Biochemist: The target is cofilin from Sclerotiniaceae: MKLQKKIKWIVYKINDEGTKVVVDTSSESADWEPFREVLVNAKALNKNKTQGKGPRYAVYDFNYDLANGEGQRTKLTFISWSPDDASTFPKMMYASTKESFKRALSGLSGDELQANDEADLEENEMLKTVSKGTAALK

The starting binder is this nanobody: EVQLVESGGGLVQTGGSLRLSCTASGSISRFNIMGWYRQVPGTQYELVAGIDNGGNTDYEDSVKGRFTISRDNAKNTLYLQMNSLKPEDTGMYYCAGLSFEKGSLSWGQGTQVTVSS

Computed backbone of the complex, before any changes:
């Protein structure tokens, strides 16, 4: 086996047929802004055949320093992106699929982040939640 | 912890109608979206119809024009009017509510709809 590259985050989507969850985008870079942009720009097909904002799932490997200086922590965290202005069917479909999909994933820290608008995608706010207030903020 | 309870299911012949009701133990206005799901035994849940706080509705293609979702916030009740029923509509029908804050569904226990040919 050659050395495996370390994925830092994966974004998943439900396929257009609504039958399975597939990988949308992934990255080996922990840069926050490219991750945020994938979610903010995510699209889904509405029932009327138009494209609109779409929900996504993500798994993000948070690595952070403790604010007290006593080291670093990592948390592999599930994020549910459901933008407020996405249409009804995609939002309900992602909500109904979420728990079974989470059970298919391994290594999750157990914390889940729910994000519904761009303010919810602020990196320091997510770090506060993931670390329960112990992370050194950026 | 709002409890959702469905009623109005039953046995009906092809071409018939049923009206499902879903009564909540608390205010349904706390749900940003409500919907009806159905499950044919051995299959996954299918979202049949949805309605948001603004009254916007959306339907699965196979029921569009035959089913109408509505809500009455004063009675804390969600409805599904099902007309021109077909055997393919047979299944267990579930009321569900989505709160954006929690990002998960509250589910009812279901009501059986059986459409005979």
């Amino acid at each position: 086996m050659k050395l495996q590259k370390k994925i830092k985050w994966i974004v998943y989507k439900i396929n257009d047929e609504g039958t399975k969850v597939v990988v949308d985008t992934s990255s080996e870079s922990a840069d926050w802004e490219p991750f945020r942009e994938v979610l903010v720009n995510a699209k889904a097909l509405n029932k009327n055949k138009t494209q609109g904002k779409g929900p996504r799932y993500a798994v993000y490997d948070f690595n952070y320093d403790l604010a007290n200086g006593e080291g670093q922590r990592t948390k592999l965290t599930f994020i549910s992106w459901s933008p407020d202005d996405a249409s009804t069917f995609p939002k309900m479909m992602y909500a109904s699929t979420k728990e079974s999909f989470k059970r298919a994933l391994s290594g999750l820290s157990g914390d889940e982040l729910q994000a519904n608008d761009e303010a919810d995608l602020e990196e320091n706010e997510m770090l506060k939640t993931v670390s329960k207030g112990t992370a050194a903020l950026k | 912890e709002v409890q959702l309870v469905e009623s109005g299911g039953g046995l009906v012949q092809t071409g018939g109608s049923l009206r499902l009701s879903c009564t909540a133990s608390g205010s349904i206005s706390r749900f940003n979206i409500m919907g009806w799901y159905r499950q044919v035994p051995g299959t996954q849940y299918e979202l049949v119809a949805g309605i948001d706080n603004g009254g916007n509705t959306d339907y699965e293609d196979s029921v569009k024009g035959r089913f109408t979702i509505s809500r009455d916030n004063a009675k804390n009740t969600l409805y599904l009017q099902m007309n021109s029923l077909k055997p393919e509509d047979t299944g267990m029908y579930y009321c569900a509510g989505l709160s954006f804050e929690k990002g998960s569904l509250s589910w009812g226990q279901g009501t059986q709809v059986t459409v005979s040919s």

Structural biologist: All structures and binding effects here are computed predictions, untested by experiment.

Biochemist: Numbering sequentially along each chain, does binding survive the binder mutation D58S intact?

Structural biologist: No, it is predicted to weaken sharply. In CDR2, D58 rests against target K47 and F89. Serine may be too short to replace it, but this candidate has no reliable pose to interpret.

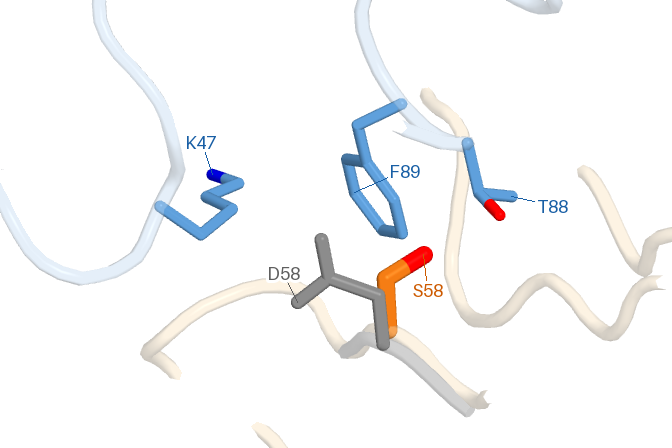
D58S is overlaid on the earlier pose near target K47, T88 and F89, with the old side chain gray, the new orange and target residues blue. The close-ups each come from a single predicted structure, whose polar contacts are dashed; the description keeps to bonds found in a majority of the models.

Biochemist: What would you anticipate from Y59H?

Structural biologist: Essentially no change in predicted binding. Either ring at this CDR2 position only grazes target K47 and F89. The starting design remains the parent.

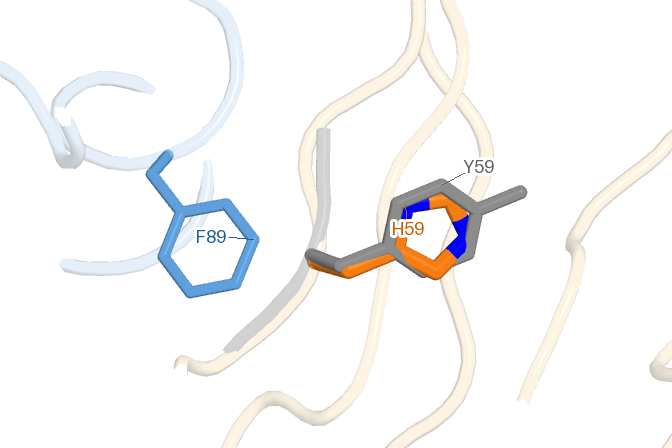
Y59H is shown with target F89.

Biochemist: Is E101R expected to enhance or reduce affinity?

Structural biologist: It is expected to enhance it, and this candidate becomes the parent. Both CDR3 side chains merely brush target Q114, so direct contacts don't explain the gain. A positive charge may better suit the target's acidic residues.

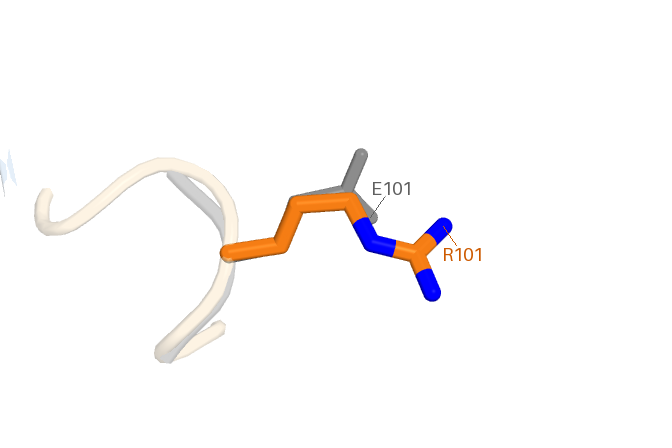
E101R is shown with no target residue close enough to draw.

Biochemist: What is the expected outcome of G35I?

Structural biologist: Greatly diminished binding is predicted. G35 in CDR1 lies just within reach of target M92, and isoleucine leaves the pose uncertain. There may be no room for a branched side chain.

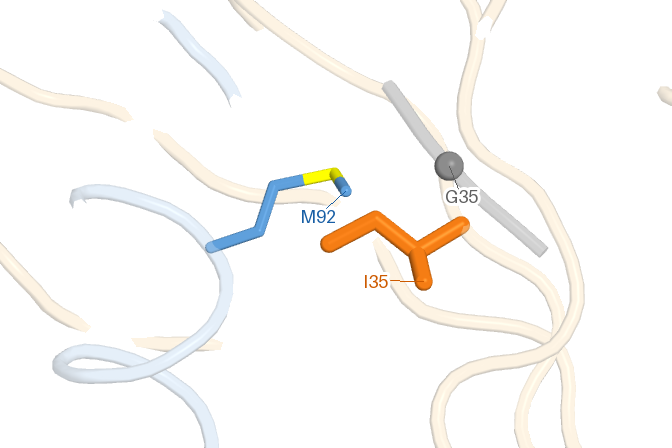
G35I is shown with target M92.

Biochemist: Does binding hold up with T57A?

Structural biologist: Yes, and it is predicted to improve, so T57A joins E101R in the parent. Neither residue at this CDR2 position touches the target consistently, leaving the gain unexplained.

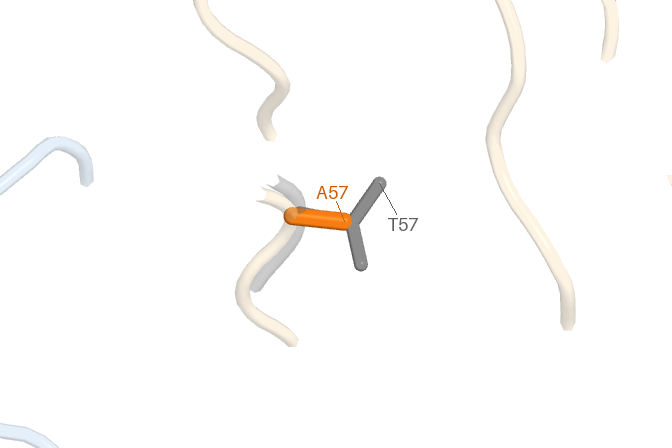
T57A is shown with no target residue within drawing range.

Biochemist: If you tried G50D, what would you anticipate?

Structural biologist: A steep decline in predicted binding. G50 in CDR2 skims target T88 and F89, while aspartate skims only T88. Binder Y37 loses its hydrogen bonds to target S96 and the M92 backbone, and binder I33 leaves target K91. Added bulk and charge may unsettle the fit.

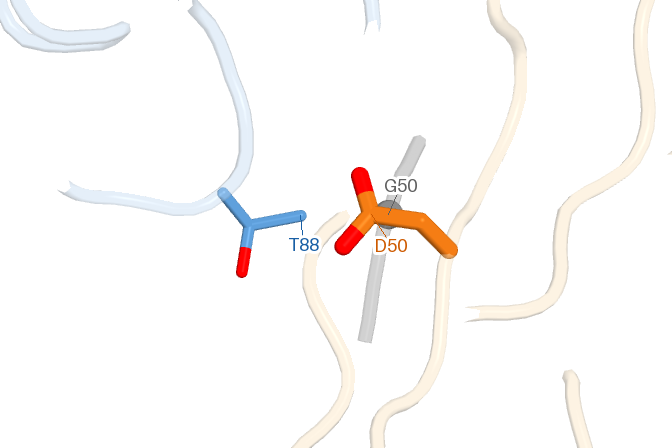
G50D is shown with target T88.

Biochemist: Should L105Q raise or lower affinity?

Structural biologist: It is expected to lower it greatly. L105 in CDR3 covers the target's helical M92, A95 and S96. Glutamine trades that for a hydrogen bond to the A95 backbone, and binder Y37 loses its bond to target S96. New salt bridges from binder R101 to target D84 and D117 apparently cannot compensate.

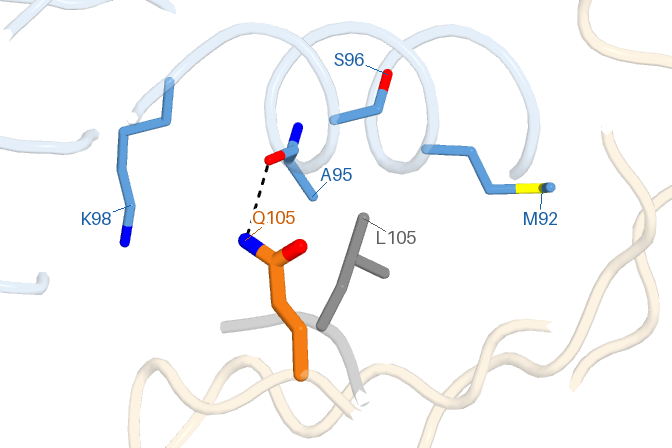
L105Q is shown with target M92, A95, S96 and K98.

Biochemist: What is the likely outcome of I33W?

Structural biologist: Much weaker binding is predicted. I33 in CDR1 nestles against target T88, K91 and M92. Tryptophan yields no dependable pose, perhaps because its large ring cannot fit there.

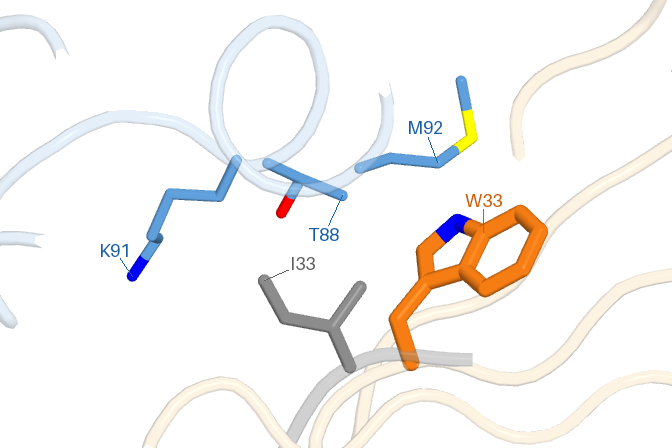
I33W is shown with target T88, K91 and M92.

Biochemist: Does binding survive G50H intact?

Structural biologist: No, modelled binding weakens severely. Histidine presses against target T88, which glycine only grazes, and binder D58 gains a salt bridge to target K47. However, binder I33 and L47 lose their packing on target K91 and F89, respectively. Since aspartate also hurts, crowding seems the likely shared cause.

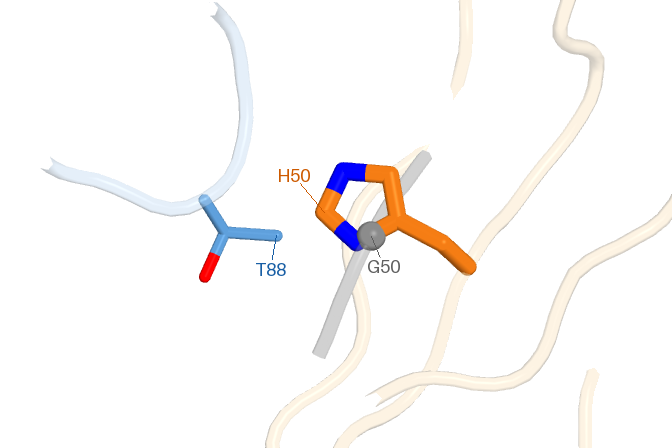
G50H is shown with target T88.

Biochemist: What would you expect from L105P?

Structural biologist: A large predicted decline. Proline keeps leucine's contacts with target A95 and S96 but misses M92, while binder S104 gains a hydrogen bond to target K98. Glutamine loses M92 too, suggesting that covering this hydrophobic methionine matters.

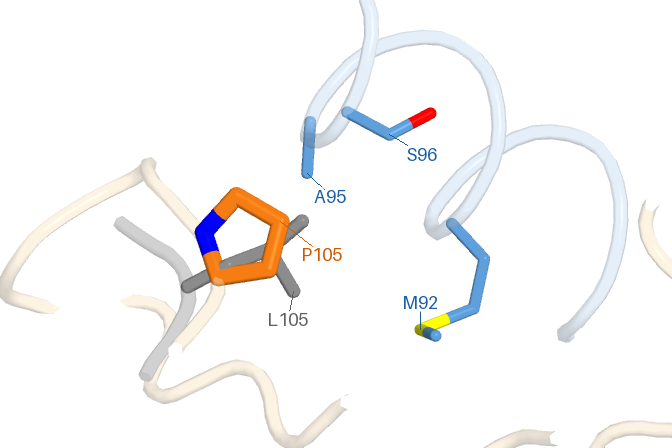
L105P is shown with target M92, A95 and S96.

Biochemist: Is A96S expected to enhance or reduce affinity?

Structural biologist: It is expected to reduce it. At this CDR3 position, alanine and serine both scarcely reach target M92, so contacts offer no clear explanation. A hydroxyl may be unwelcome beside methionine.

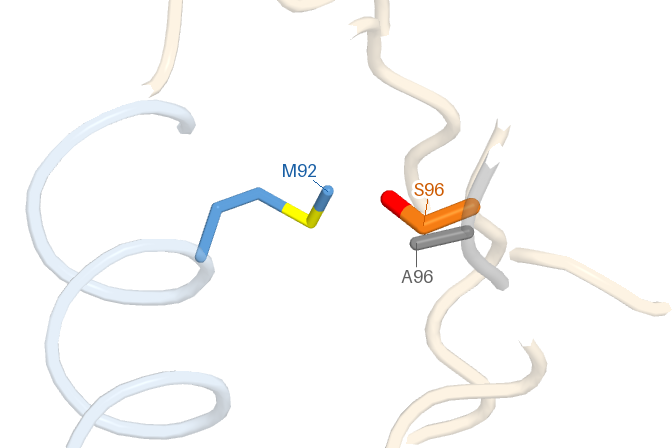
A96S is shown with target M92.

Biochemist: What is the expected outcome of A96M?

Structural biologist: Greatly diminished binding is predicted. The longer side chain packs against target M92, but binder L98 loses that contact, and binder D58 and E60 come away from target K47 and F89, respectively. Methionine seems to displace useful packing.

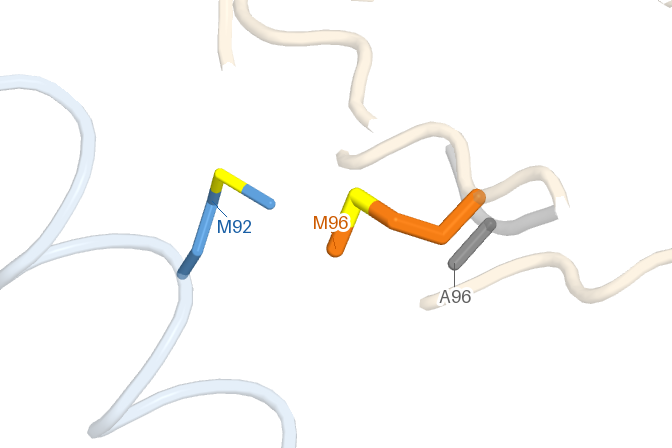
A96M is shown with target M92.

Biochemist: Does binding hold up with L98I?

Structural biologist: No, it is predicted to weaken. L98 in CDR3 spans target K91, M92 and A95, whereas isoleucine misses K91. Binder Y37, D58 and E60 also lose contacts. The two residues are equal in size, so the position of the branch probably matters.

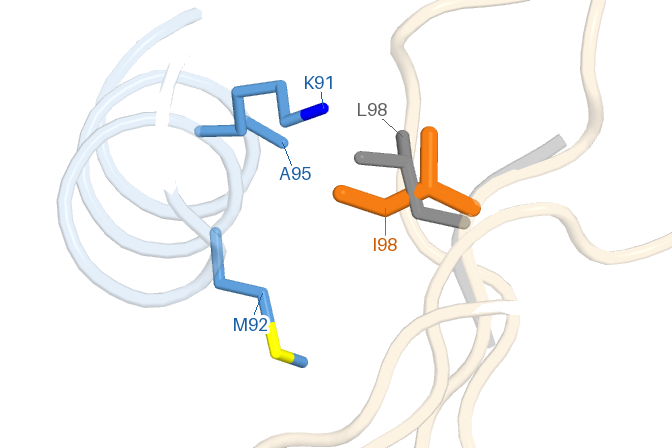
L98I is shown with target K91, M92 and A95.

Biochemist: If you tried F100T, what would you anticipate?

Structural biologist: An improvement in predicted binding. In the parent, this CDR3 phenylalanine only brushes target Q114 and N116. With threonine, the binder backbone hydrogen-bonds to both, perhaps because a smaller side chain lets the loop approach. The parent now carries T57A/F100T/E101R.

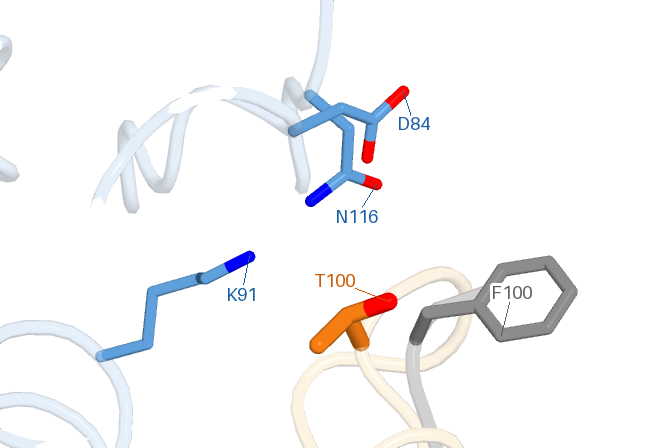
F100T is shown with target D84, K91 and N116.

Biochemist: Should L98T raise or lower affinity?

Structural biologist: It is expected to lower it sharply. Threonine retains target A95 but loses both K91 and M92, and binder Y37 parts from target S96. Smaller and more polar, threonine apparently cannot fill leucine's hydrophobic role.

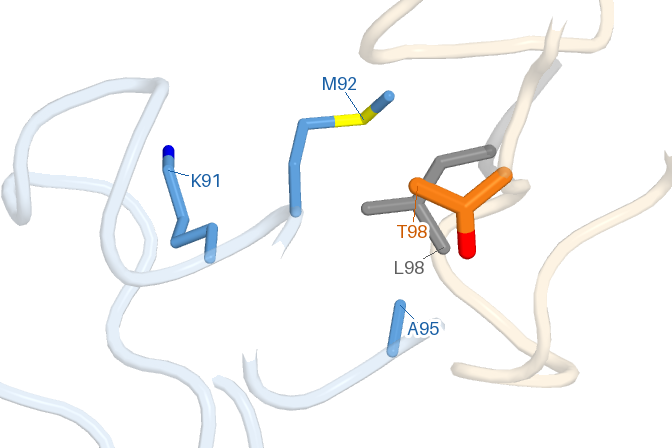
L98T is shown with target K91, M92 and A95.

Biochemist: What is the likely outcome of Y59V?

Structural biologist: Predicted binding is about the same, and the parent stays. Like tyrosine and histidine, valine hardly meets target K47 and F89, suggesting that a ring is unnecessary here.

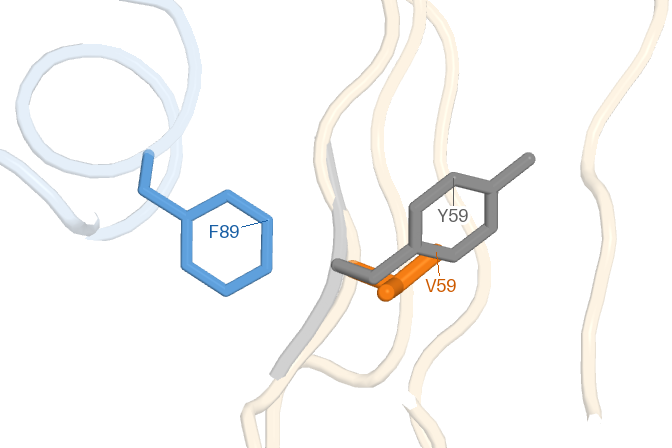
Y59V is shown with target F89.

Biochemist: Does binding survive D58V intact?

Structural biologist: No, modelled binding weakens. Valine settles against target T88 instead of K47 and F89, and binder Y37 loses its hydrogen bond to target S96. Serine and valine both remove a negative charge that may suit the target's lysine.

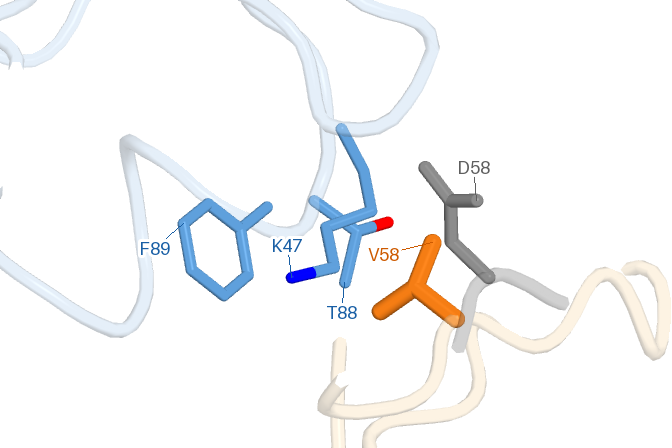
D58V is shown with target K47, T88 and F89.

Biochemist: What would you anticipate from G103W?

Structural biologist: A steep predicted decline. The backbone of G103 in CDR3 hydrogen-bonds to target K98. With tryptophan, that bond gives way to one with target Q114, plus packing on target S80, W81, S82 and Q114. Those contacts don't explain the drop, though glycine may permit a loop shape that tryptophan cannot.

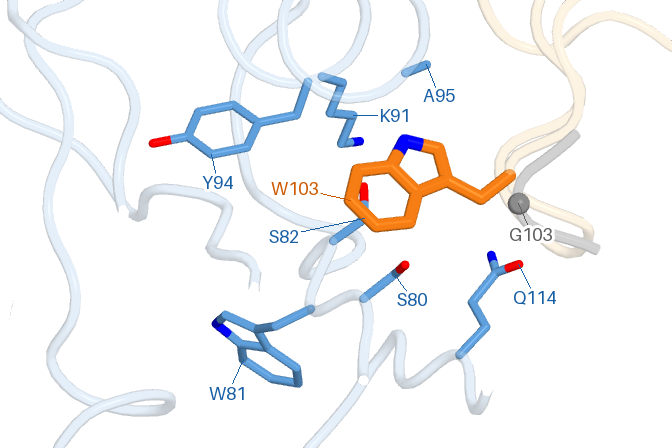
G103W is shown with target residues including S80, W81, S82 and Q114.

Biochemist: Which candidate is best overall?

Structural biologist: T57A/F100T/E101R, predicted to bind far better than the starting design: EVQLVESGGGLVQTGGSLRLSCTASGSISRFNIMGWYRQVPGTQYELVAGIDNGGNADYEDSVKGRFTISRDNAKNTLYLQMNSLKPEDTGMYYCAGLSTRKGSLSWGQGTQVTVSS

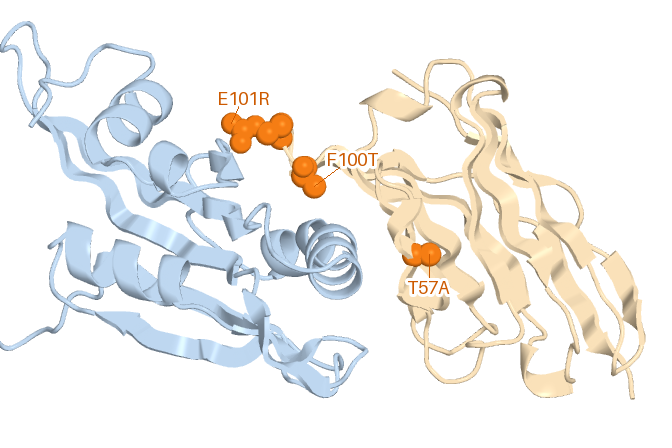
The final complex shows the target in pale blue, the binder in pale orange and the mutated side chains as orange spheres.

Biochemist: What does this target want from a binder?

Structural biologist: The predictions favor closely fitted hydrophobic side chains around the target's helical M92, supplied by binder I33, L47, L98 and L105. Binder Y37 adds packing and hydrogen bonds at target M92 and S96, with binder W107 also against S96. Acidic binder residues contribute too: D58 meets target K47 and F89, E60 rests on F89, and D61 forms a salt bridge with target K49.

In CDR3, they favor a small threonine at 100, whose backbone bonds to target Q114 and N116, and glycine at 103, bonding to target K98. They also favor arginine at 101, which in the final model reaches target N116 and pairs with target D120. Alanine is preferred over threonine at binder 57, while 59 tolerates both replacements tried.

The predictions argue against enlarging binder positions 33, 35, 50, 96 or 103, removing the aspartate at 58, or replacing the leucines at 98 and 105, even when the change brings new contacts.